Scientist: The target is a DUF493 domain-containing protein from Campylobacterales.

Target sequence: MVDLNKEKLKLDYPCSWVYKIVILQDDNAKKIVKDVLGGRTHTLKASKTSKKGKFASFNIDLIVHNDEDRTYLYEILGKHSQIKMVL

Starting minibinder: SDDDFEELLFLIVEIFADFSKSAGSSSDDTYKKILEDRKQNAQRAFKKFVSQSGDGGSAEAVAKFQRFLERFD

This is the structural model for those sequences.
Amino acid sequence: MVDLNKEKLKLDYPCSWVYKIVILQDDNAKKIVKDVLGGRTHTLKASKTSKKGKFASFNIDLIVHNDEDRTYLYEILGKHSQIKMVL
Amino acid sequence: SDDDFEELLFLIVEIFADFSKSAGSSSDDTYKKILEDRKQNAQRAFKKFVSQSGDGGSAEAVAKFQRFLERFD
Repeated sequence: MVDLNKEKLKLDYPCSWVYKIVILQDDNAKKIVKDVLGGRTHTLKASKTSKKGKFASFNIDLIVHNDEDRTYLYEILGKHSQIKMVL
Repeated sequence: SDDDFEELLFLIVEIFADFSKSAGSSSDDTYKKILEDRKQNAQRAFKKFVSQSGDGGSAEAVAKFQRFLERFD
């Protein structure tokens, strides 16, 4: 039951994966990402800003080990109140 | 607010444009499946943002966003 929605995307694990997050430009991305990921090894890179500069996007690059790991990380990033979007 | 939706749409367009440029060096089905996964994530995230912002012009903002994703390849 739980795995039916994952049949379309198959990756060769372990692999690098990039989560793209959007936050308010004035918020502290490093603190937000640490709040979510704790000690999980990753790189965090600034990416784009919105036209008037209200929002900024960041790339979080890390190694994911399986579909459950990748999906869980997507879910916990999306639950953080300061992360407006996870892509 | 309508300004927030346009700001987020601008960012999403720029993010997907960068993804498309990187994929120009890839030719396999994996890219297409990753792109579809990212589109589904973007749809889900945008709808959540709109629902948290209240009502009003949100249906038009969602439709505009969905048209962008449908046309992106």

All structures and effects here come from computation, not experiment.

The first mutant carries F10A, K47G and V62M. Only F10 touches the target, at S50 and K51. Is the predicted association less stable?

Colleague: No, it is about as stable, so the starting design remains the current lead. Alanine loses both contacts, suggesting that this ring contributes little.

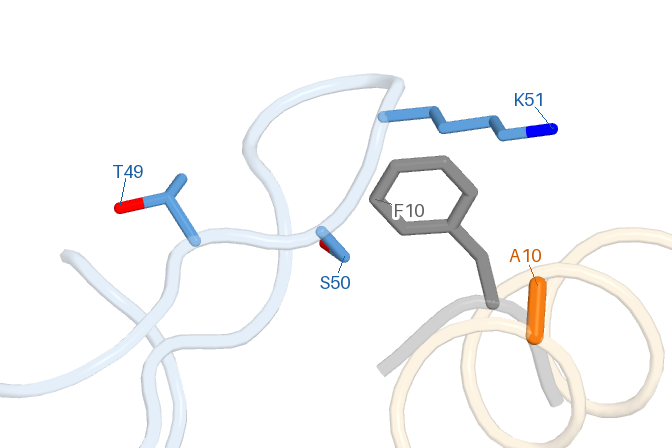
F10A beside target T49, S50 and K51, with old side chains gray, new ones orange and target residues blue. In every panel, a dashed line is a polar contact in that particular model; the text counts only contacts that most of the models share.

Scientist: Would L8M, K33Q and A45S be expected to raise or lower binding? L8 rests on target F55 and M85, K33 grazes target K8 and L9, and A45 meets M85.

Colleague: Raise it, most likely, and this becomes the current lead. The flexible methionine also reaches target V22, while Q33 and S45 hydrogen-bond to the target backbone at K10 and V86. Any of these could contribute.

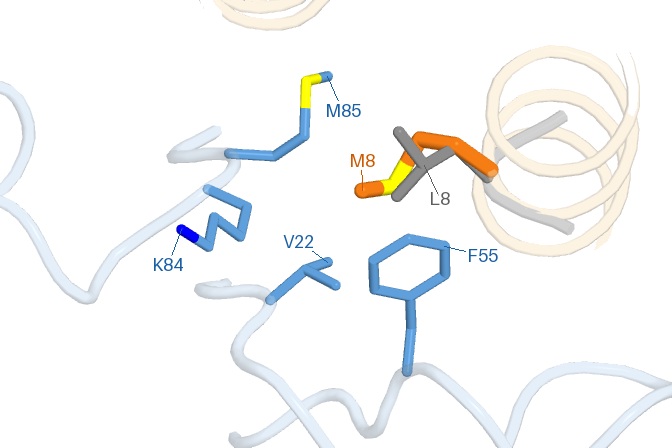
L8M near target V22, F55 and M85.

Scientist: With R38Y, R44E and D73Q, does the modelled binder become less sticky? R38 hydrogen-bonds to the target backbone at V18 and L87, R44 brushes target Y74, and D73 makes no contact.

Colleague: No, it looks about equally sticky, so none is kept. Tyrosine retains the V18 bond and lies against target K20 and L87, but Q33 loses its backbone bond. Gains and losses may cancel.

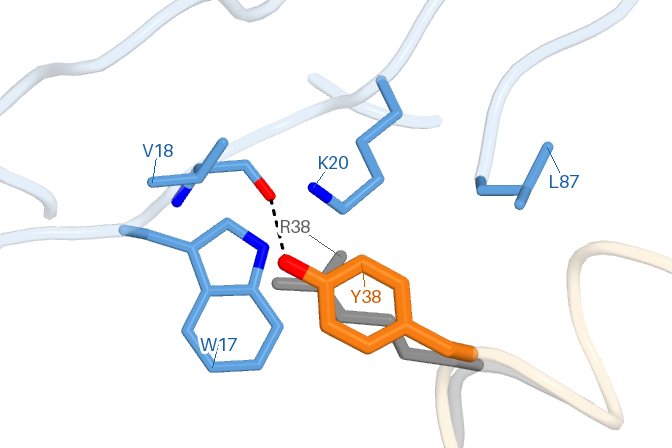
R38Y near target V18, K20 and L87.

Scientist: How does R38Y with T30K and D37N alter the predicted interaction? T30 has no partner, while D37 touches target L9 and forms a salt bridge with R70.

Colleague: It is enhanced, giving a new current lead. K30 bonds to the backbone of target K10, Y38 makes the same contacts as before, and N37 keeps L9 without the salt bridge. Backbone bonding and aromatic packing may outweigh that loss, though no single mutation can be credited.

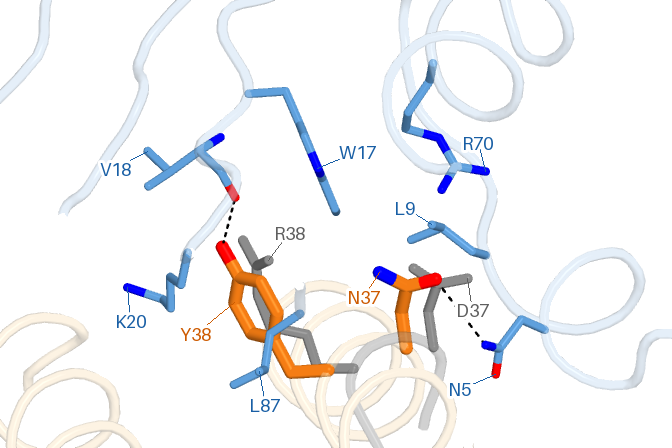
R38Y and D37N near target L9, V18, K20, R70 and L87.

Scientist: Do D29K, I34V and Q40R destabilize the modelled complex? Only I34 contacts the target, at W17.

Colleague: No, predicted stability barely moves, and the current lead stays. The smaller valine still reaches W17, and K29 only skims target E7. K30 loses its backbone bond, so that bond seems dispensable here.

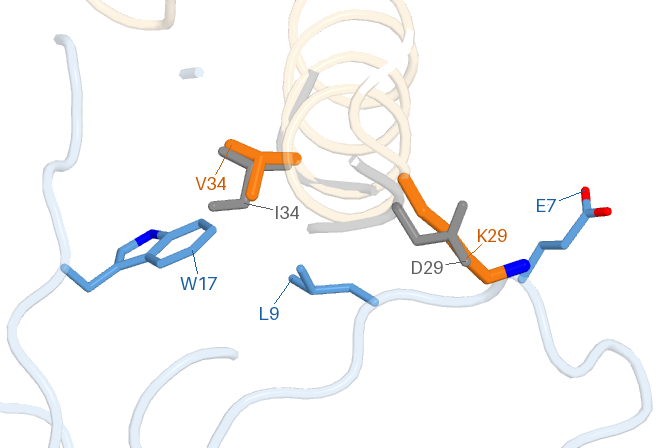
I34V and D29K near target E7, L9 and W17.

Scientist: Should I15T, E36N and K48R raise or lower binding? I15 sits against target K20 and S57, E36 is free, and binder K48 bonds to the backbone of target G78.

Colleague: Lower it, most likely, so they are dropped. Threonine keeps only K20, and arginine hardly reaches G78. A polar group at 15 or the lost bond could be responsible.

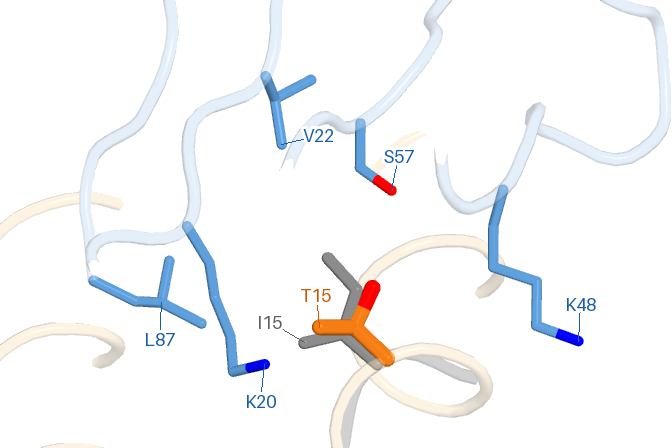
I15T near target K20, V22 and S57.

Scientist: Is the binder predicted to be less sticky with D4E, F16Y and E36A? D4 touches target K54 and F55, forming a salt bridge with the lysine, and F16 meets target L87.

Colleague: Yes, much less, and the current lead stands. Glutamate keeps the packing but loses the bridge, and Y16 leaves L87. The longer acid may be misaligned, or the added hydroxyl may not suit a nonpolar site.

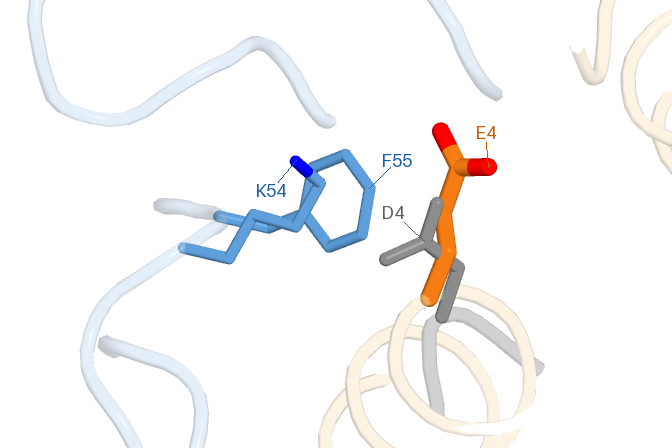
D4E beside target K54 and F55.

Scientist: What do I12W, Y38W and F49V do to the interaction? I12 covers target M85 and L87, Y38 engages V18, K20 and L87, and F49 lies on target F55 and K84.

Colleague: It is greatly diminished in the prediction, so they are discarded. W12 keeps its partners, but W38 holds only K20, lacking the hydroxyl that presumably bonded to V18. Valine at 49 seems too short to cover F55.

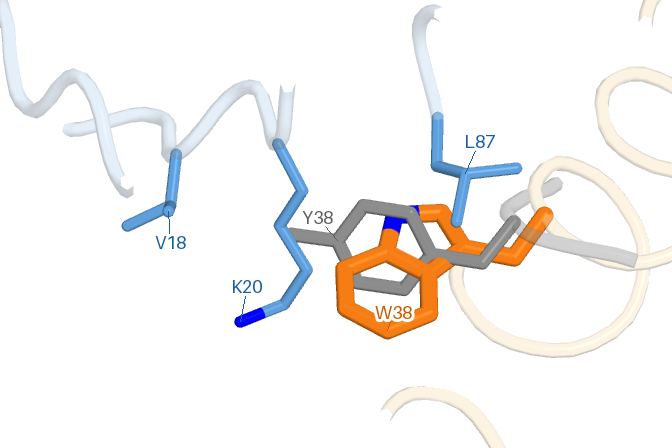
Y38W near target V18, K20 and L87.

Scientist: Do E36Y, N37Q and A42F make the association less stable? E36 has no partner, N37 touches target L9, and A42 meets target L87.

Colleague: Yes, far less stable by prediction, so the current lead holds. Q37 adds target W17 and F42 adds M85, yet K30 and Q33 both lose their backbone bonds. The extra bulk may displace the second helix.

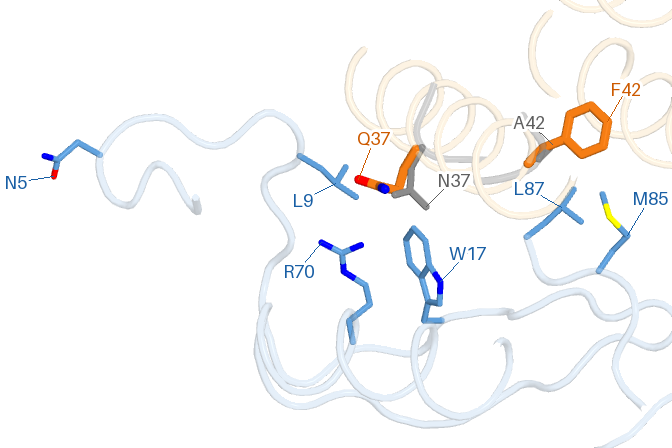
N37Q and A42F near target L9, W17, M85 and L87.

Scientist: Which way should E7W, M8Q and I12L move binding? Binder E7 hydrogen-bonds to target S50 and the backbone of K52, G53 and K54. M8 and I12 cover the nonpolar patch around M85.

Colleague: Sharply down, most likely, and they are rejected. No reliable bound structure emerges, so contacts cannot explain it. Chemically, tryptophan cannot replace a carboxylate accepting several hydrogen bonds, and glutamine brings polarity to a greasy surface.

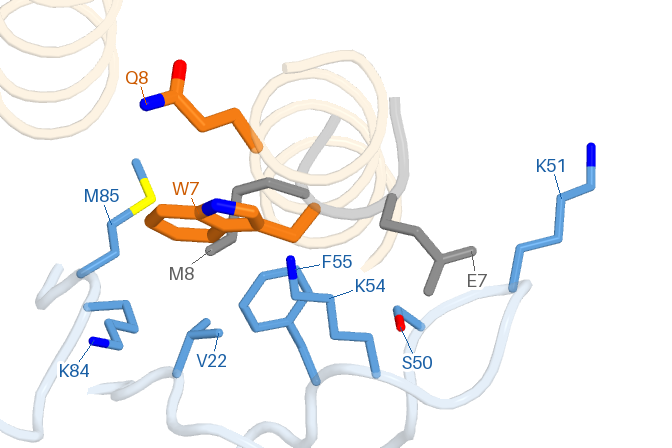
E7W and M8Q near target V22, S50, K54, F55 and M85.

Scientist: Do D3K, F10Y and K30G make the modelled binder less sticky? D3 forms a salt bridge with target K52, F10 touches S50 and K51, and K30 bonds to the backbone of target K10.

Colleague: Yes, less sticky, so none carries forward. Y10 keeps its contacts, but K3 and G30 have none, and Q33 loses its bond. Lysine may be repelled by the target's lysine-rich loop, and glycine may loosen the helix.

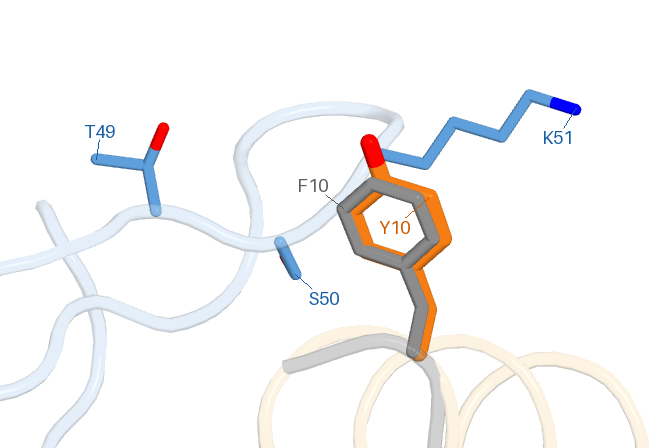
F10Y beside target T49, S50 and K51.

Scientist: How do K30R, A42P and K48S alter the interaction? Binder K30 and K48 bond to the target backbone, and A42 touches L87.

Colleague: The predicted interaction is greatly diminished, leaving the current lead in place. The binder has no dependable placement on the target. Proline is a plausible culprit, since it disrupts backbone hydrogen bonding within a helix.

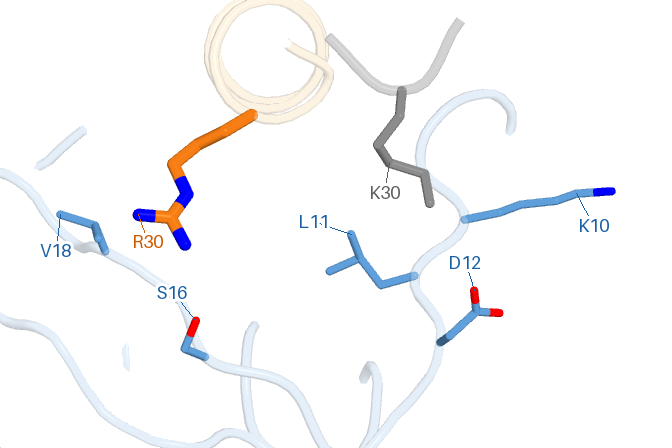
K30R, laid onto the earlier design's pose, near target K10, L11 and D12.

Scientist: Do F16Y, E36D and F49V destabilize the association? F16 meets target L87, E36 is free, and F49 covers target F55 and K84.

Colleague: Yes, the predicted loss is large, and they are set aside. Y16 again loses L87, and V49 touches only M85. Both have now appeared in two much weaker mutants, which suggests that phenylalanine suits these positions, though neither is tested alone.

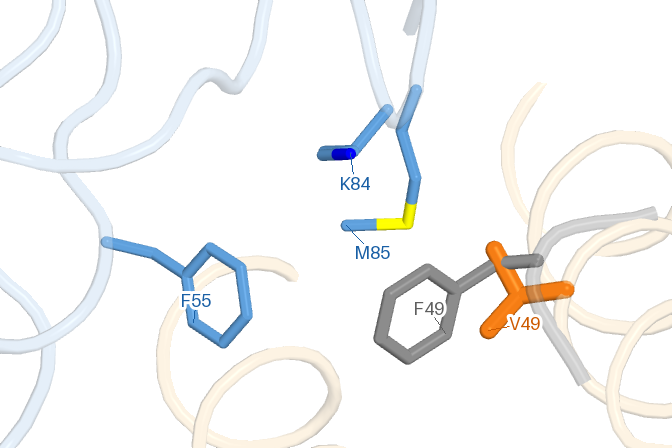
F49V near target F55, K84 and M85.

Scientist: Would K30Y, Q33Y and R44Y be expected to raise or lower binding? K30 and Q33 bond to the backbone of target K10, and R44 to target Y74.

Colleague: Lower it, most likely, so the current lead remains. Y30 and Y33 lean on target L9, Y44 scarcely meets Y74, and all those hydrogen bonds disappear. Rigid rings seem poor substitutes for flexible polar side chains here.

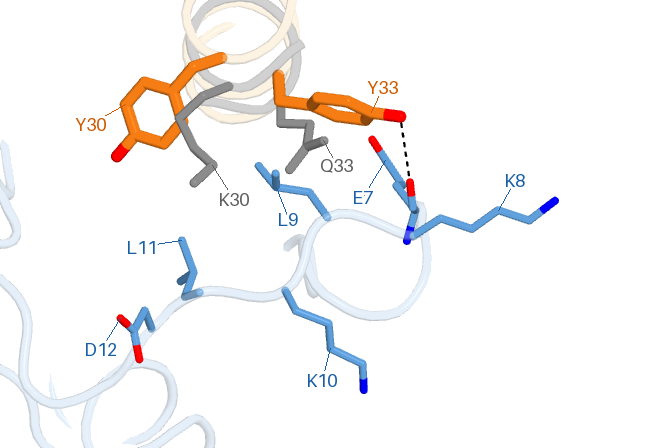
Q33Y and K30Y near target K8, L9 and K10.

Scientist: With K30A, I34V and V62M, is the binder less sticky? K30 bonds to target K10, I34 touches W17, and V62 is off the interface.

Colleague: Yes, it is predicted to be, and they are not kept. V34 retains W17, while A30 touches nothing. I34V and V62M each appeared in neutral mutants, pointing toward K30A. Losing the bond was tolerated earlier, though, so it may not be the whole explanation.

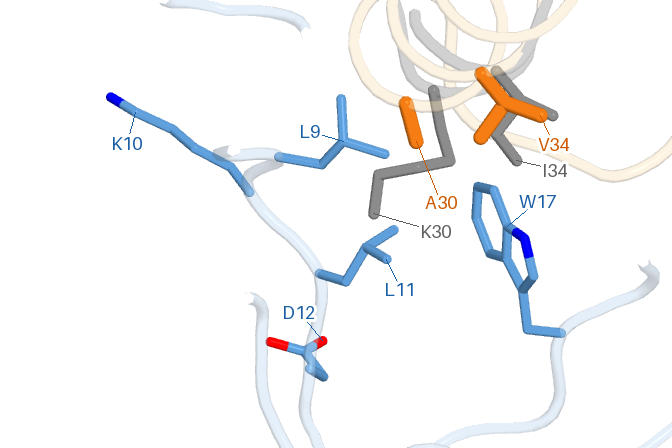
I34V and K30A near target K10 and W17.

Scientist: What is the effect of M8L, R44L and F65W? M8 contacts target V22, F55 and M85, R44 bonds to Y74, and F65, on the third helix, grazes M85.

Colleague: The modelled interaction is strongly diminished, so the current lead stays. Leucine at 8 misses V22, L44 cannot hydrogen-bond to Y74, and W65 presses on M85. Y38 and D3 also lose their polar links, so tryptophan may be shifting the helices.

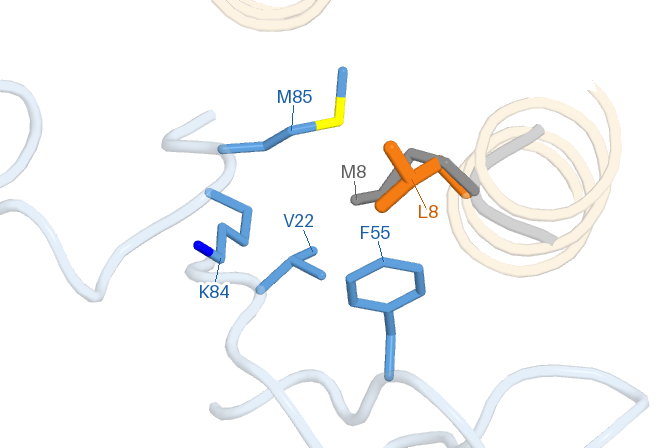
M8L near target V22, F55 and M85.

Scientist: Do F10L, E36Q and F65W make the association less stable? F10 touches target S50 and K51, E36 nothing, and F65 only brushes M85.

Colleague: Yes, far less stable in the model, and they are dropped. L10 loses its contacts, but so did alanine in a neutral mutant. Suspicion falls on W65, which again meets M85 while D3 loses its salt bridge.

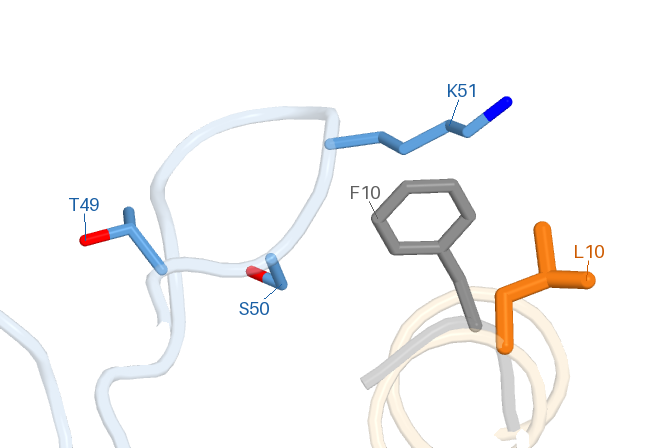
F10L beside target T49, S50 and K51.

Scientist: Should I15V, Q40T and N41H raise or lower binding? I15 touches target K20 and S57, Q40 is free, and N41 contacts target Y74 and L87, with a backbone hydrogen bond to Y74.

Colleague: Neither; binding is likely about unchanged, and the current lead stays. V15 shifts to target K48, T40 skims N5, and H41 keeps both neighbours without the bond. Valine may be tolerated because, unlike threonine, it is wholly nonpolar.

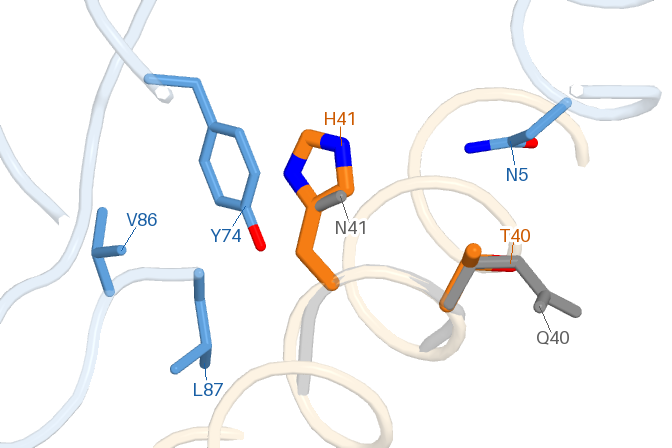
N41H and Q40T near target N5, Y74 and L87.

Scientist: Which design is best overall?

Colleague: The fourth mutant, which carries L8M, T30K, K33Q, D37N, R38Y and A45S and is predicted to bind far better than the start.

Its sequence is: SDDDFEEMLFLIVEIFADFSKSAGSSSDDKYKQILENYKQNAQRSFKKFVSQSGDGGSAEAVAKFQRFLERFD

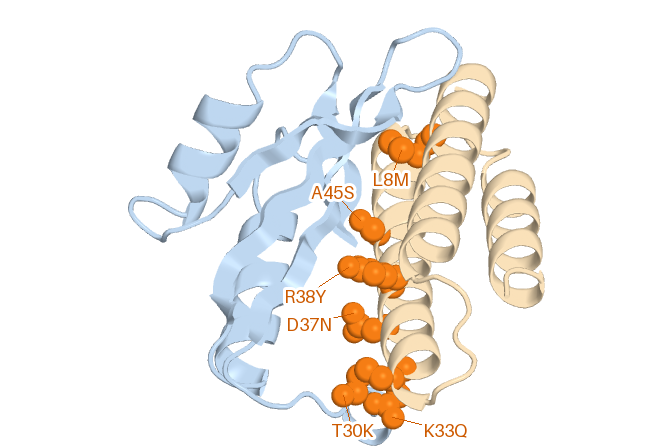
The final complex, with the target pale blue, the binder pale orange and the changed side chains as orange spheres.

Scientist: What does this target want from a binder?

Colleague: The predictions favor nonpolar cover over the target's strands around V22, F55, M85 and L87, supplied by binder M8, L11, I12, F16, F46 and F49, with a modest aliphatic side chain at 15 and 34. They favor acids at binder positions 3, 4 and 7 facing the lysine-rich loop, and at 18 facing target K48.

Along the second helix, they favor hydrogen-bond donors that reach the target's backbone: K30, Q33, Y38, S45 and K48, with R44 bonding to Y74. Position 42 seems best kept small, while 10 and 40 look more forgiving.

Since the mutations come in groups, the warnings are inferences. The predictions argue against proline within the helix, extra bulk at 42 or 65, tryptophan at 7 or 38, polar groups at 8, 15 or 16, and shrinking K30 or F49.